# Designing an antibody against ribosomal protein uS17

The surface this antibody covers is mostly β-strand, with leucines and tyrosines set among charged residues, plus a short helix and loop near the N-terminus. It belongs to small ribosomal subunit protein uS17 from the TACK group of archaea.

Target sequence: MSLRKLPDYIVRDVNPPSSECNDKNCPWHGKINLRKGILEGEVISTKMTGTVTVLVEYLLYSKKYNRYERRRSKIHAHLPPCITVKEGDKVRIAEVRRLAKTVSHVVVGTLSKQS

Starting antibody variable domains: VH: QVQLQESGPGLVKPSETLSLTCTVSGGSSSIGYDDAGWIRQPPGKGLEWIGSIYDRRKTNYNPSLKSRVTISVDTSKNQFSLKMNSMTAADTAVYYCARDSIRFILAPHYVLVNYFDYWGQGTLVTVSS VL: QSALTQPPSVSGAPGQRVAISCTGSSANIGFALFVHWYQQLPRTAPKLLIYGGIMRYSGVPDRFSGSQSGTSASLVITGLQPEDEADYFCQSHDSSSSVRVFGTGTKVTVL

The predicted pose of the binder on its target:
């Protein structure tokens, strides 16, 4: 099965999937529509089958202080079977239609960031 | 590991055209050639954005330089290029190529930002007769 | 040409706190107009430190922090180290001119 061609800003620095899969919700092998919401974060839980918990940072605008403040949030993301992650891994996730009550993102892959 | 390397002449005569190339190598991000930029720095001075190319064809140039700058991509060679016409002594600078990365920030809606996160080592271009 | 103003220099002893201001206008710093910060060690290419006003880029020590308020931004270095001696540049997008504008630059000296 050939890999889906994805926009550069989604796949830049992302490790490609390690295997093939038939998951319709896979950004690489399926046809699910990826929305604008592309975030990066750290995997903090892999305990749920097919789902990971990702800690992301976001900015909250404070009108009182006229400034942005950094906050953290947990996002549950669908993990395609062709992508292997562990706790502590840096991943990119993409916003998709709601897949479950608390799942509206999918893992695109682990990041190969060089520092 | 993504690496960028500038190449081209270190000396250009006044009124001539500067031609530089940037070769991108390493890492899994070979498509990083899609979005790239050129920045220059006169000796002892600050940084000046020259222009960027997005999606291998959409160019955006510093208006102060737009009339004499062309940025292009050759995907078969993993390179992007800078051409700058009508060089003068004021154009003497270190020229950098850089990856022009897009990131989304949630704040509270998704906001697109661009920044330069991988830079070449730079190449000094001197304009002298 | 530059719309982002920084102090030319700041200094501090090892272990101290220094702050670098970046002053712009509503066309380049504000709501949804974010500042990025770069470090340039002597004779090297710039290195991204902070993006989105306050977000540390991967691998950047937590002694570097950014903030953004009104039409200004600030880079703060706590626990100043000798290796932090460098030039620092802010950068933003100027929506009125469509220029990716860099600040005037600040030399940090470690005493």
């Amino acid at each position: 099965m050939s890999l889906r061609k994805l926009p550069d800003y989604i796949v830049r620095d992302v490790n490609p999937p390690s295997s093939e899969c038939n998951d319709k919700n896979c950004p690489w092998h399926g046809k699910i529509n990826l929305r604008k919401g592309i975030l990066e974060g750290e995997v903090i839980s892999t305990k749920m089958t097919g789902t990971v918990t990702v800690l992301v940072e976001y900015l909250l605008y404070s009108k009182k202080y006229n400034r942005y403040e950094r906050r953290r949030s947990k996002i549950h993301a669908h993990l395609p079977p062709c992508i292997t992650v562990k706790e502590g891994d840096k991943v990119r996730i993409a916003e998709v239609r709601r897949l479950a009550k608390t799942v509206s993102h999918v893992v695109v892959g682990t990041l190969s960031k060089q520092s | 590991q993504v690496q960028l390397q500038e190449s081209g002449p270190g000396l250009v005569k006044p009124s001539e055209t500067l031609s530089l190339t940037c070769t991108v190598s390493g890492g899994s991000s070979s498509i990083g050639y899609d979005d790239a930029g050129w920045i220059r720095q006169p000796p002892g001075k600050g940084l000046e954005w020259i222009g960027s190319i997005y999606d291998r064809r959409k160019t955006n140039y510093n208006p102060s330089l737009k009339s004499r700058v062309t940025i292009s991509v050759d995907t078969s060679k993993n390179q992007f290029s800078l051409k700058m016409n009508s060089m003068t002594a004021a154009d003497t600078a270190v020229y950098y190529c850089a990856r022009d990365s897009i990131r989304f920030i949630l704040a509270p809606h998704y906001v697109l930002v661009n920044y330069f996160d991988y830079w070449g080592q730079g190449t000094l271009v001197t304009v002298s007769s | 040409q530059s719309a982002l103003t920084q102090p030319p220099s700041v200094s501090g002893a090892p272990g101290q706190r220094v702050a670098i201001s970046c002053t712009g206008s509503s066309a380049n710093i504000g709501f949804a107009l974010f500042v990025h910060w770069y470090q340039q060690l002597p004779r090297t290419a710039p290195k991204l430190l902070i993006y989105g006003g306050i977000m540390r880029y991967s691998g950047v020590p937590d002694r570097f922090s950014g903030s953004q308020s009104g039409t200004s931004a600030s880079l703060v270095i706590t626990g100043l180290q000798p290796e932090d001696e460098a030039d620092y540049f802010c950068q933003s997008h100027d929506s009125s001119s469509s220029v990716r504008v860099f600040g005037t630059g600040t030399k940090v000296t470690v005493l």

Every structure and every shift in binding described here comes from computation, not from experiment. Antibody residues are labelled heavy or light, and all others belong to the target. Numbering runs sequentially along each chain rather than following an antibody scheme.

## Round 1

Heavy Leu106, in CDR-H3, rests against Tyr58 and forms a backbone hydrogen bond with Leu59. Light Phe34, in CDR-L1, lies against Leu59 and Tyr68. What does heavy L106Y/light F34I do?

Prediction: The pair is predicted to impair binding severely, and the starting design stays. The antibody cannot be placed reliably on the target, so there are no new contacts to interpret, and this round cannot separate the swaps.

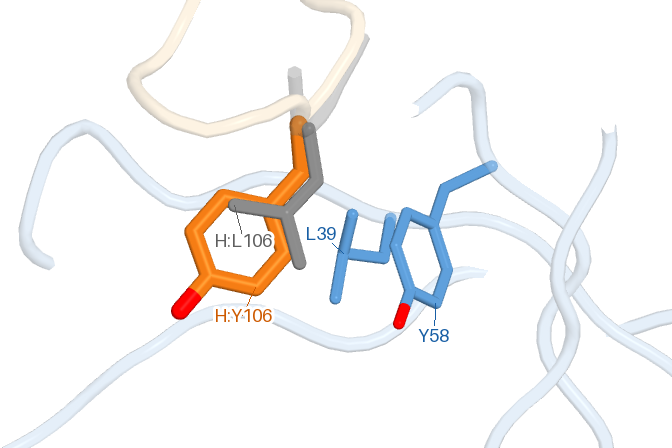
Heavy L106Y beside Leu39 and Tyr58, with the old side chain gray, the new one orange and target residues blue. These views use one predicted model apiece and draw its polar contacts as dashes; the discussion ignores those that don't recur across predictions.

## Round 2

Light Gly52, in CDR-L2, only grazes Leu59. What happens when light G52I gives it a side chain?

Prediction: Predicted binding is weaker, so glycine stays. No dependable bound structure emerges. A branched side chain may lack room here, or the loop may need glycine's backbone freedom.

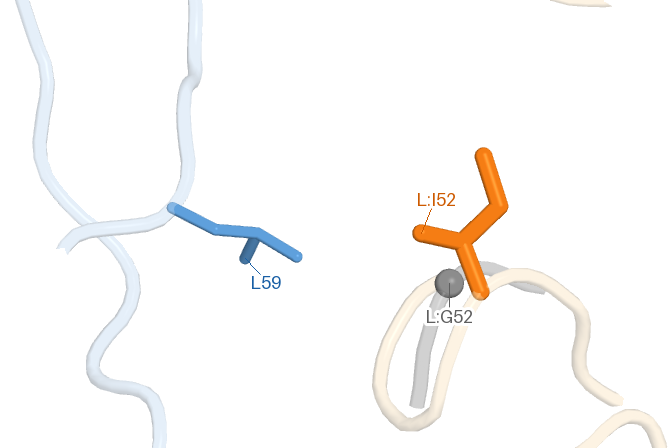
Light G52I with target Leu59.

## Round 3

Heavy Tyr118, at the end of CDR-H3, hydrogen-bonds to Gln114. How does heavy Y118S fare?

Prediction: Predicted binding is about the same, and the swap is not kept. Serine makes no lasting contact, which suggests that this bond to the target's C-terminal tail contributes little.

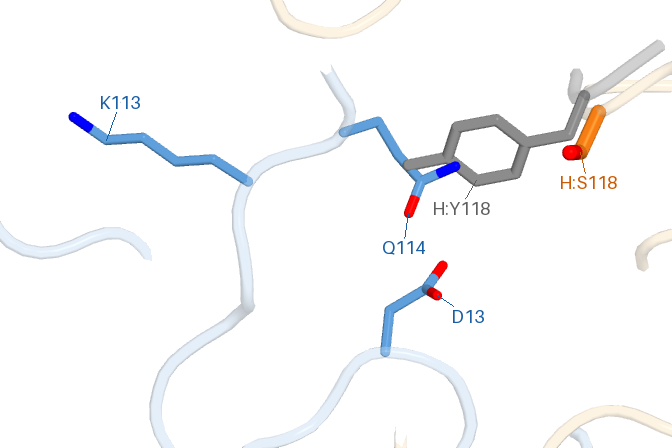
Heavy Y118S with target Asp13, Lys113 and Gln114.

## Round 4

Light Met55, in CDR-L2, leans on Glu57. What is the effect of light M55V?

Prediction: The variant is expected to be a weaker binder and is dropped. Its position on the target is uncertain, but short, branched valine may fail to reach the surface that flexible methionine covers.

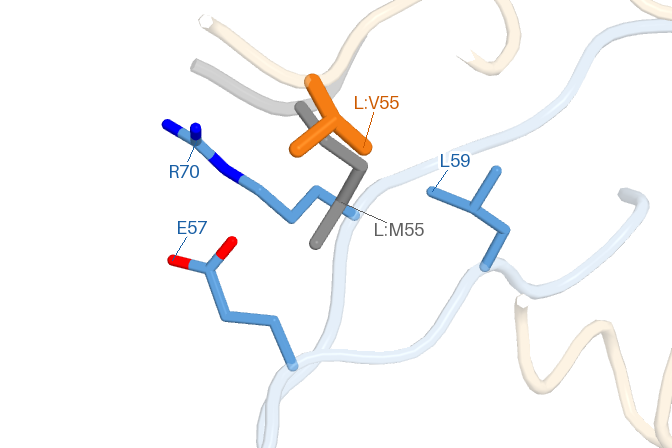
Light M55V with target Glu57, Leu59 and Arg70.

## Round 5

Heavy Asp35, in CDR-H1, forms a salt bridge with Arg12 but sits near the similarly charged Asp8. Heavy Leu106 meets Tyr58 and the Leu59 backbone. What follows from heavy D35N/L106F?

Prediction: Predicted binding hardly changes, and neither swap is kept. Heavy Phe106 preserves leucine's contacts. Heavy Asn35 has no stable partner, and Arg12 also loses its contacts with heavy Arg99 and heavy Ser101. Relief of the repulsion from Asp8 may offset these losses.

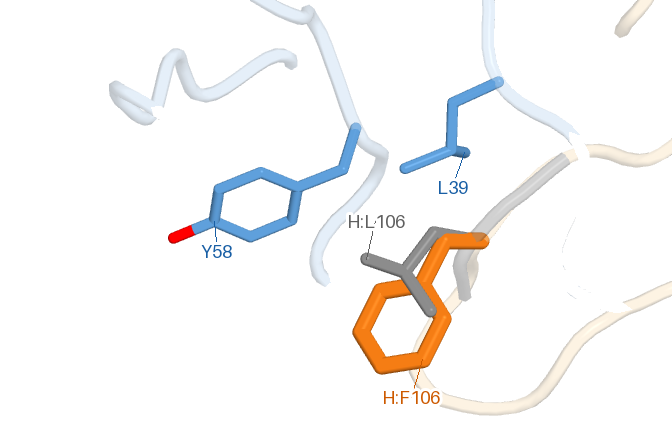
Heavy L106F with target Leu39 and Tyr58.

## Round 6

Light Ile54, in CDR-L2, touches Leu59, Glu69 and Arg70, with a backbone hydrogen bond to Arg70. What comes of light I54L, which moves the side chain's branch point?

Prediction: Predicted binding is much stronger, and this becomes the best design so far. Light Leu54 retains those contacts and also reaches Tyr68. Branching farther from the backbone probably fits the nonpolar surface of Leu59 and Tyr68 more closely.

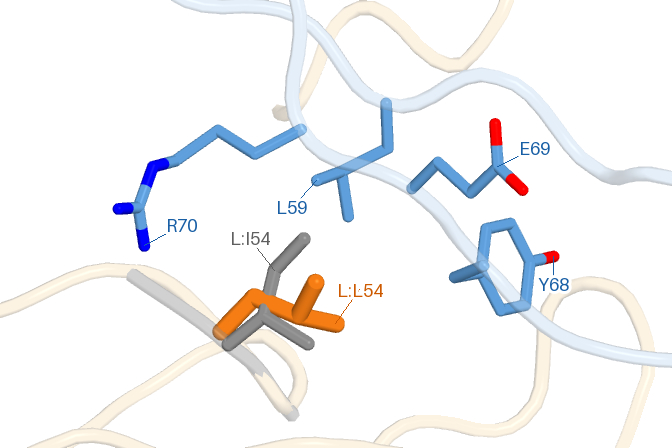
Light I54L with target Leu59, Tyr68, Glu69 and Arg70.

## Round 7

In the best design so far, heavy Tyr110 of CDR-H3 covers Gly37 and Leu39 and hydrogen-bonds to His105. What does heavy Y110P do?

Prediction: This swap is predicted to impair binding and is rejected. Proline holds no contact with the target, and heavy Ala107 leaves Leu59, although heavy Tyr118 settles against Gln114. Losing the ring and its hydroxyl is the likely cost, perhaps along with a change in loop shape.

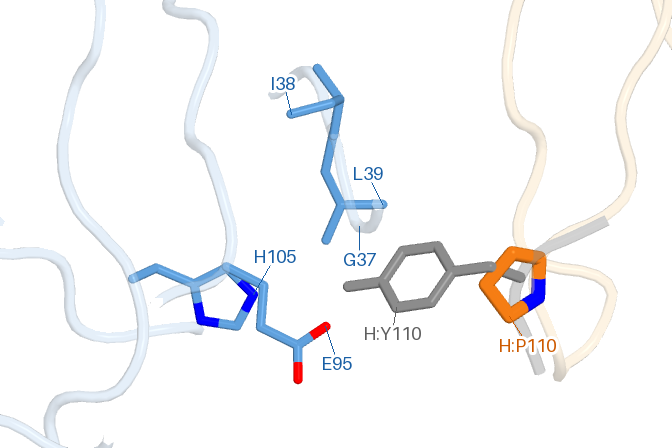
Heavy Y110P with target Gly37, Ile38, Leu39, Glu95 and His105.

## Round 8

Heavy Leu106 now touches Leu39 as well as Tyr58 and the Leu59 backbone. Light Ala32, in CDR-L1, makes a backbone hydrogen bond to Tyr68. How does heavy L106Y/light A32F compare?

Prediction: The variant is expected to bind about equally well and is not adopted. Both backbone bonds survive, and heavy Tyr106 keeps Tyr58 while losing Leu39. Positions that bond through their backbone may be less particular about side chains. This also casts suspicion on light F34I in round 1, though the designs differ elsewhere.

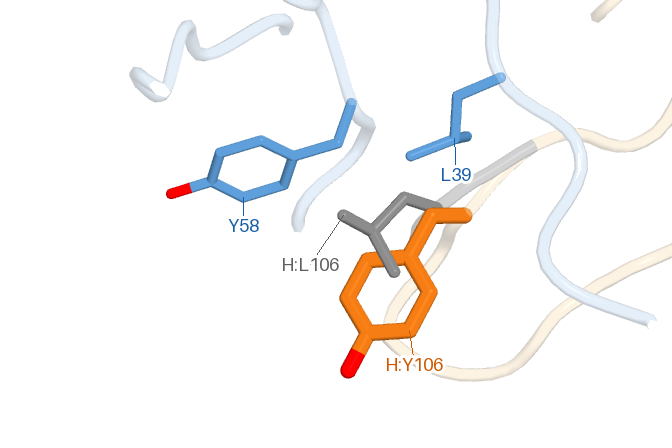
Heavy L106Y with target Leu39 and Tyr58.

## Round 9

Light Phe34 spans Leu59 and Tyr68. What happens with light F34L alone?

Prediction: Predicted binding is weaker, so phenylalanine stays. Light Leu34 still meets Tyr68 but no longer Leu59. Since both side chains are hydrophobic, the reach and flat face of the ring probably make the difference.

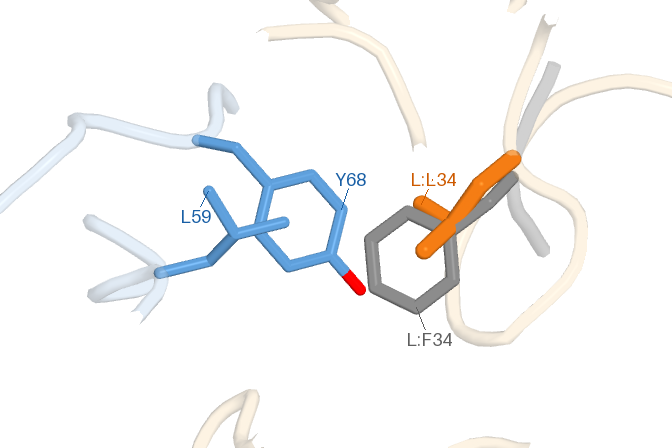
Light F34L with target Leu59 and Tyr68.

## Round 10

Light Gly30, in CDR-L1, brushes Tyr68. Light Leu54 contacts Leu59, Tyr68, Glu69 and Arg70. What is the result of light G30R/L54I?

Prediction: Together the swaps are predicted to impair binding, and both are discarded. Light Arg30 finds no consistent partner, while light Ile54 touches only Leu59 and Arg70, without the backbone bond. Light Phe31 parts from Tyr61, light Ala32 from Tyr68 and light Ser69 from Arg67. Undoing round 6 probably contributes, but the arginine may also disturb CDR-L1.

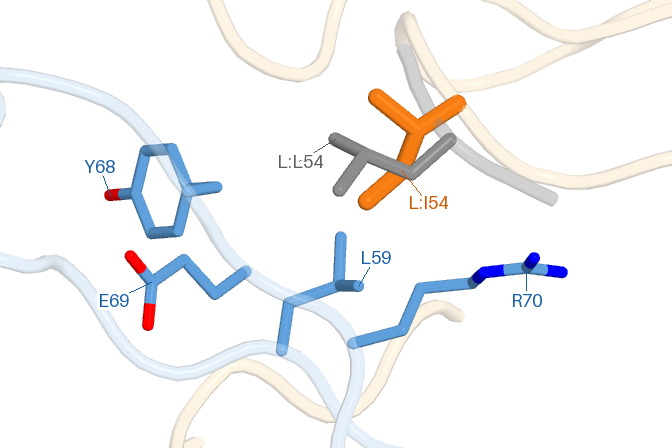
Light L54I with target Leu59, Tyr68, Glu69 and Arg70.

## Round 11

Light Gly30 lies at the edge of Tyr68, and light Phe34 rests on both Tyr68 and Leu59. What does light G30D/F34L do?

Prediction: This design is expected to be a much weaker binder and is set aside. Light Asp30 makes no persistent contact, and light Leu34 again misses Leu59. Light Phe31 gains contact and a backbone bond with Tyr68, but the backbone bonds from light Ala32 to Tyr68 and light Gly70 to Asn66 disappear. The drop exceeds that for light F34L alone, suggesting that replacing the glycine adds harm, perhaps by rearranging the loop.

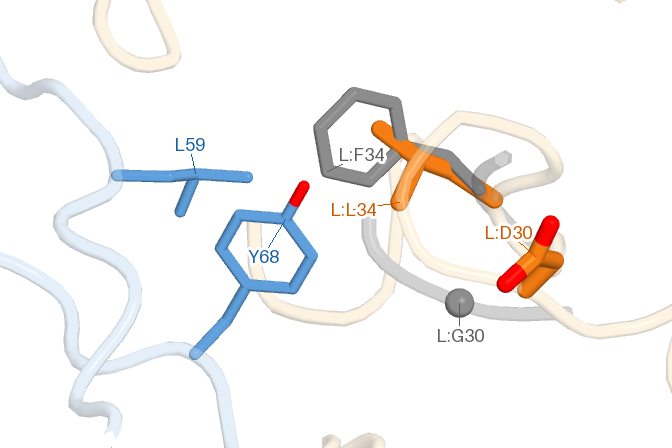
Light G30D/F34L with target Leu59 and Tyr68.

## Round 12

Heavy Tyr33, in CDR-H1, has only glancing contact with Asp8. How does heavy Y33S affect the design?

Prediction: Predicted binding is essentially unchanged, and tyrosine stays. Heavy Ser33 does not engage the target, while heavy Ile31 comes to rest against Asp8. The ring seems to add little here.

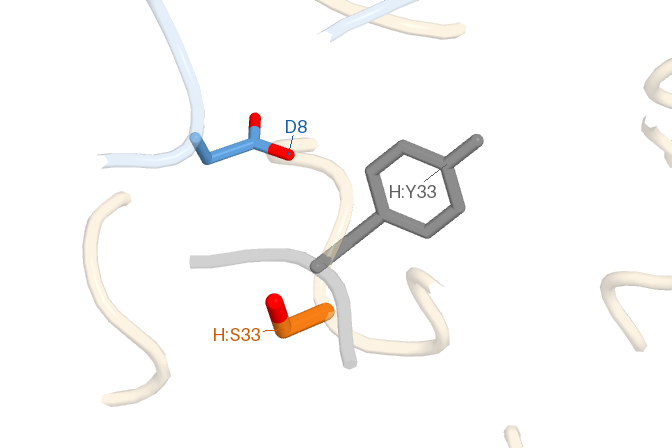
Heavy Y33S with target Asp8.

## Round 13

Heavy Ile31, in CDR-H1, has no regular contact in the best design so far. Heavy Ile102, in CDR-H3, skims Tyr9 and Arg12. What follows from heavy I31S/I102P?

Prediction: The pair is predicted to improve binding, and both swaps are carried forward. Heavy Ser31 just reaches Asp8, and heavy Pro102 skims the same residues as before, so the contacts do not explain the gain. Proline might steady CDR-H3, or serine might suit an exposed site, but neither swap is tested alone.

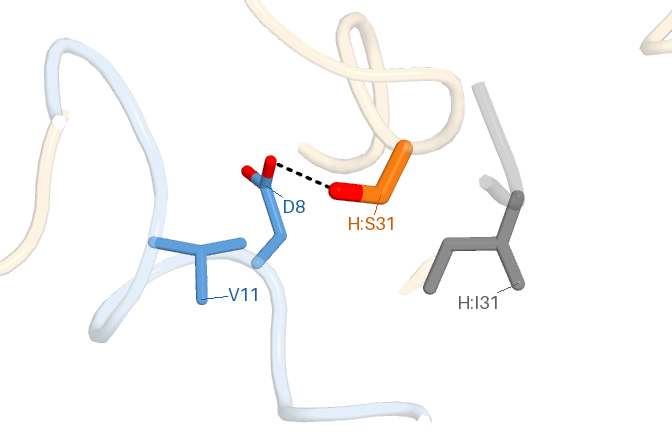
Heavy I31S with target Asp8 and Val11.

## Round 14

Heavy Ile105 and heavy Ala107, both in CDR-H3, sit against Leu59. What does heavy I105P/A107I do?

Prediction: Predicted binding is far weaker, and neither swap is kept. Heavy Ile107 still touches Leu59, but heavy Pro105 meets Glu40 instead. Heavy Arg103 loses its contact and salt bridge with Glu40, and heavy Phe104 leaves Tyr9. The loop appears to be displaced, whether by proline's rigidity, isoleucine's bulk or both.

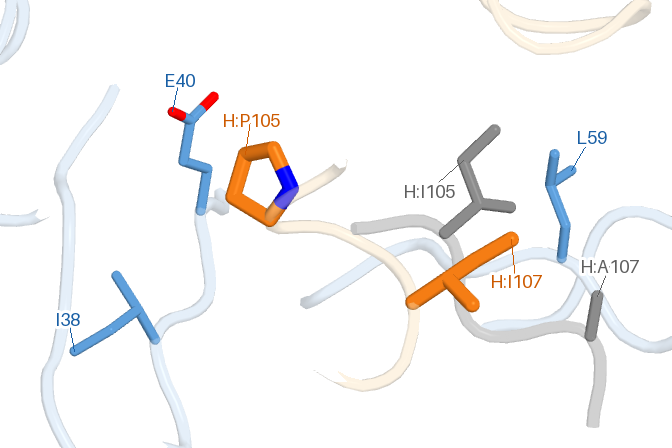
Heavy I105P/A107I with target Ile38, Glu40 and Leu59, the old binder overlaid on the new pose.

## Round 15

Heavy Leu106 lies against Leu39 and Tyr58 and bonds to the Leu59 backbone. What does heavy L106Y do by itself?

Prediction: The swap is predicted to leave binding much as it was, so leucine stays. Heavy Tyr106 gives up Leu39 but holds Tyr58 and the backbone bond. This tolerance further implicates light F34I in round 1.

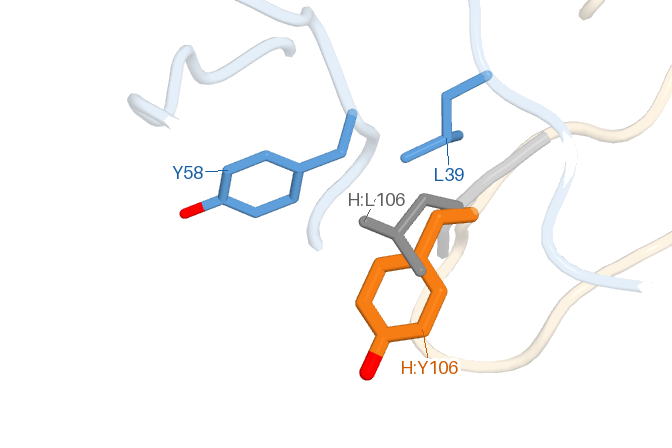
Heavy L106Y with target Leu39 and Tyr58.

## Round 16

Light Asn28, in CDR-L1, makes no sustained contact with the target. What happens when light N28D adds a negative charge?

Prediction: Predicted binding stays level, and the swap is not retained. Light Asp28 also has no partner, so its charge is probably too distant to matter.

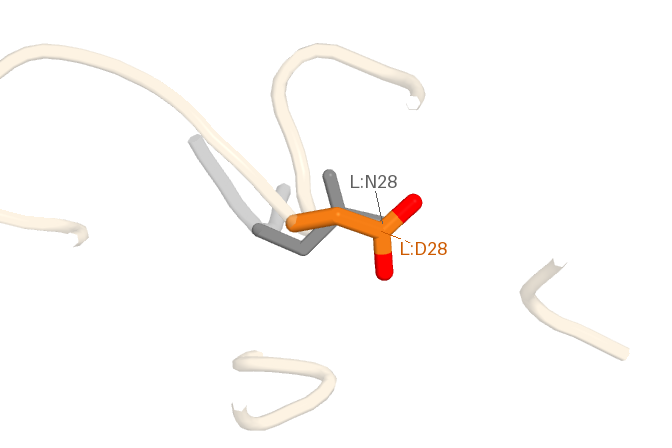
Light N28D, with no target residue near enough to draw.

## The final design

The best design overall comes from round 13 and carries light I54L and heavy I31S/I102P. It is expected to be a much stronger binder than the starting antibody, although confidence in its modelled interface is only moderate.

Final sequence: VH: QVQLQESGPGLVKPSETLSLTCTVSGGSSSSGYDDAGWIRQPPGKGLEWIGSIYDRRKTNYNPSLKSRVTISVDTSKNQFSLKMNSMTAADTAVYYCARDSPRFILAPHYVLVNYFDYWGQGTLVTVSS VL: QSALTQPPSVSGAPGQRVAISCTGSSANIGFALFVHWYQQLPRTAPKLLIYGGLMRYSGVPDRFSGSQSGTSASLVITGLQPEDEADYFCQSHDSSSSVRVFGTGTKVTVL

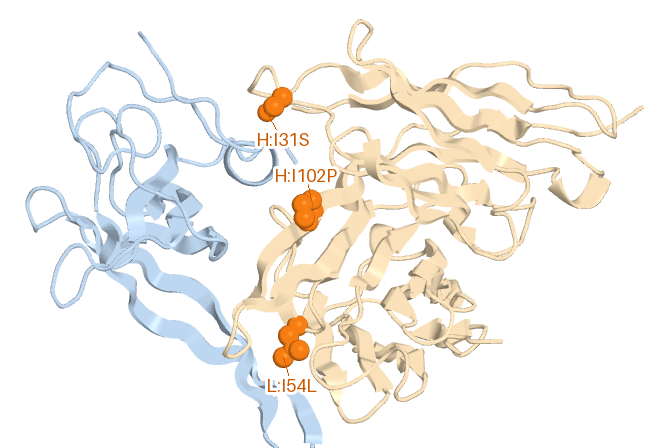
The final complex, with the target pale blue, the antibody pale orange and side chains that differ from the start as orange spheres.

## What this target wants from a binder

The predictions favor closely fitted hydrophobic side chains over Leu59 and Tyr68: leucine rather than isoleucine at light 54, phenylalanine at light 34, and methionine rather than valine at light 55. Nearby, they favor keeping glycine at light 52 and probably at light 30.

In CDR-H3, the favored design covers Gly37 and Leu39 with heavy Tyr110, sets heavy Phe104 against Tyr9, Lys36 and Ile38, and pairs heavy Arg103 with Glu40. Heavy 106 bonds to the Leu59 backbone and accepts leucine or an aromatic residue. Heavy Ser31 and heavy Pro102 are favored as a pair, while the swaps tried at heavy 33, heavy 118 and light 28 matter little.

The predictions argue against shrinking the side chains that cover Leu59, replacing heavy Tyr110 with proline, or combining proline at heavy 105 with extra bulk at heavy 107. Above all, they favor matching the shape of this surface, since side chains of similar hydrophobicity can fare very differently on it.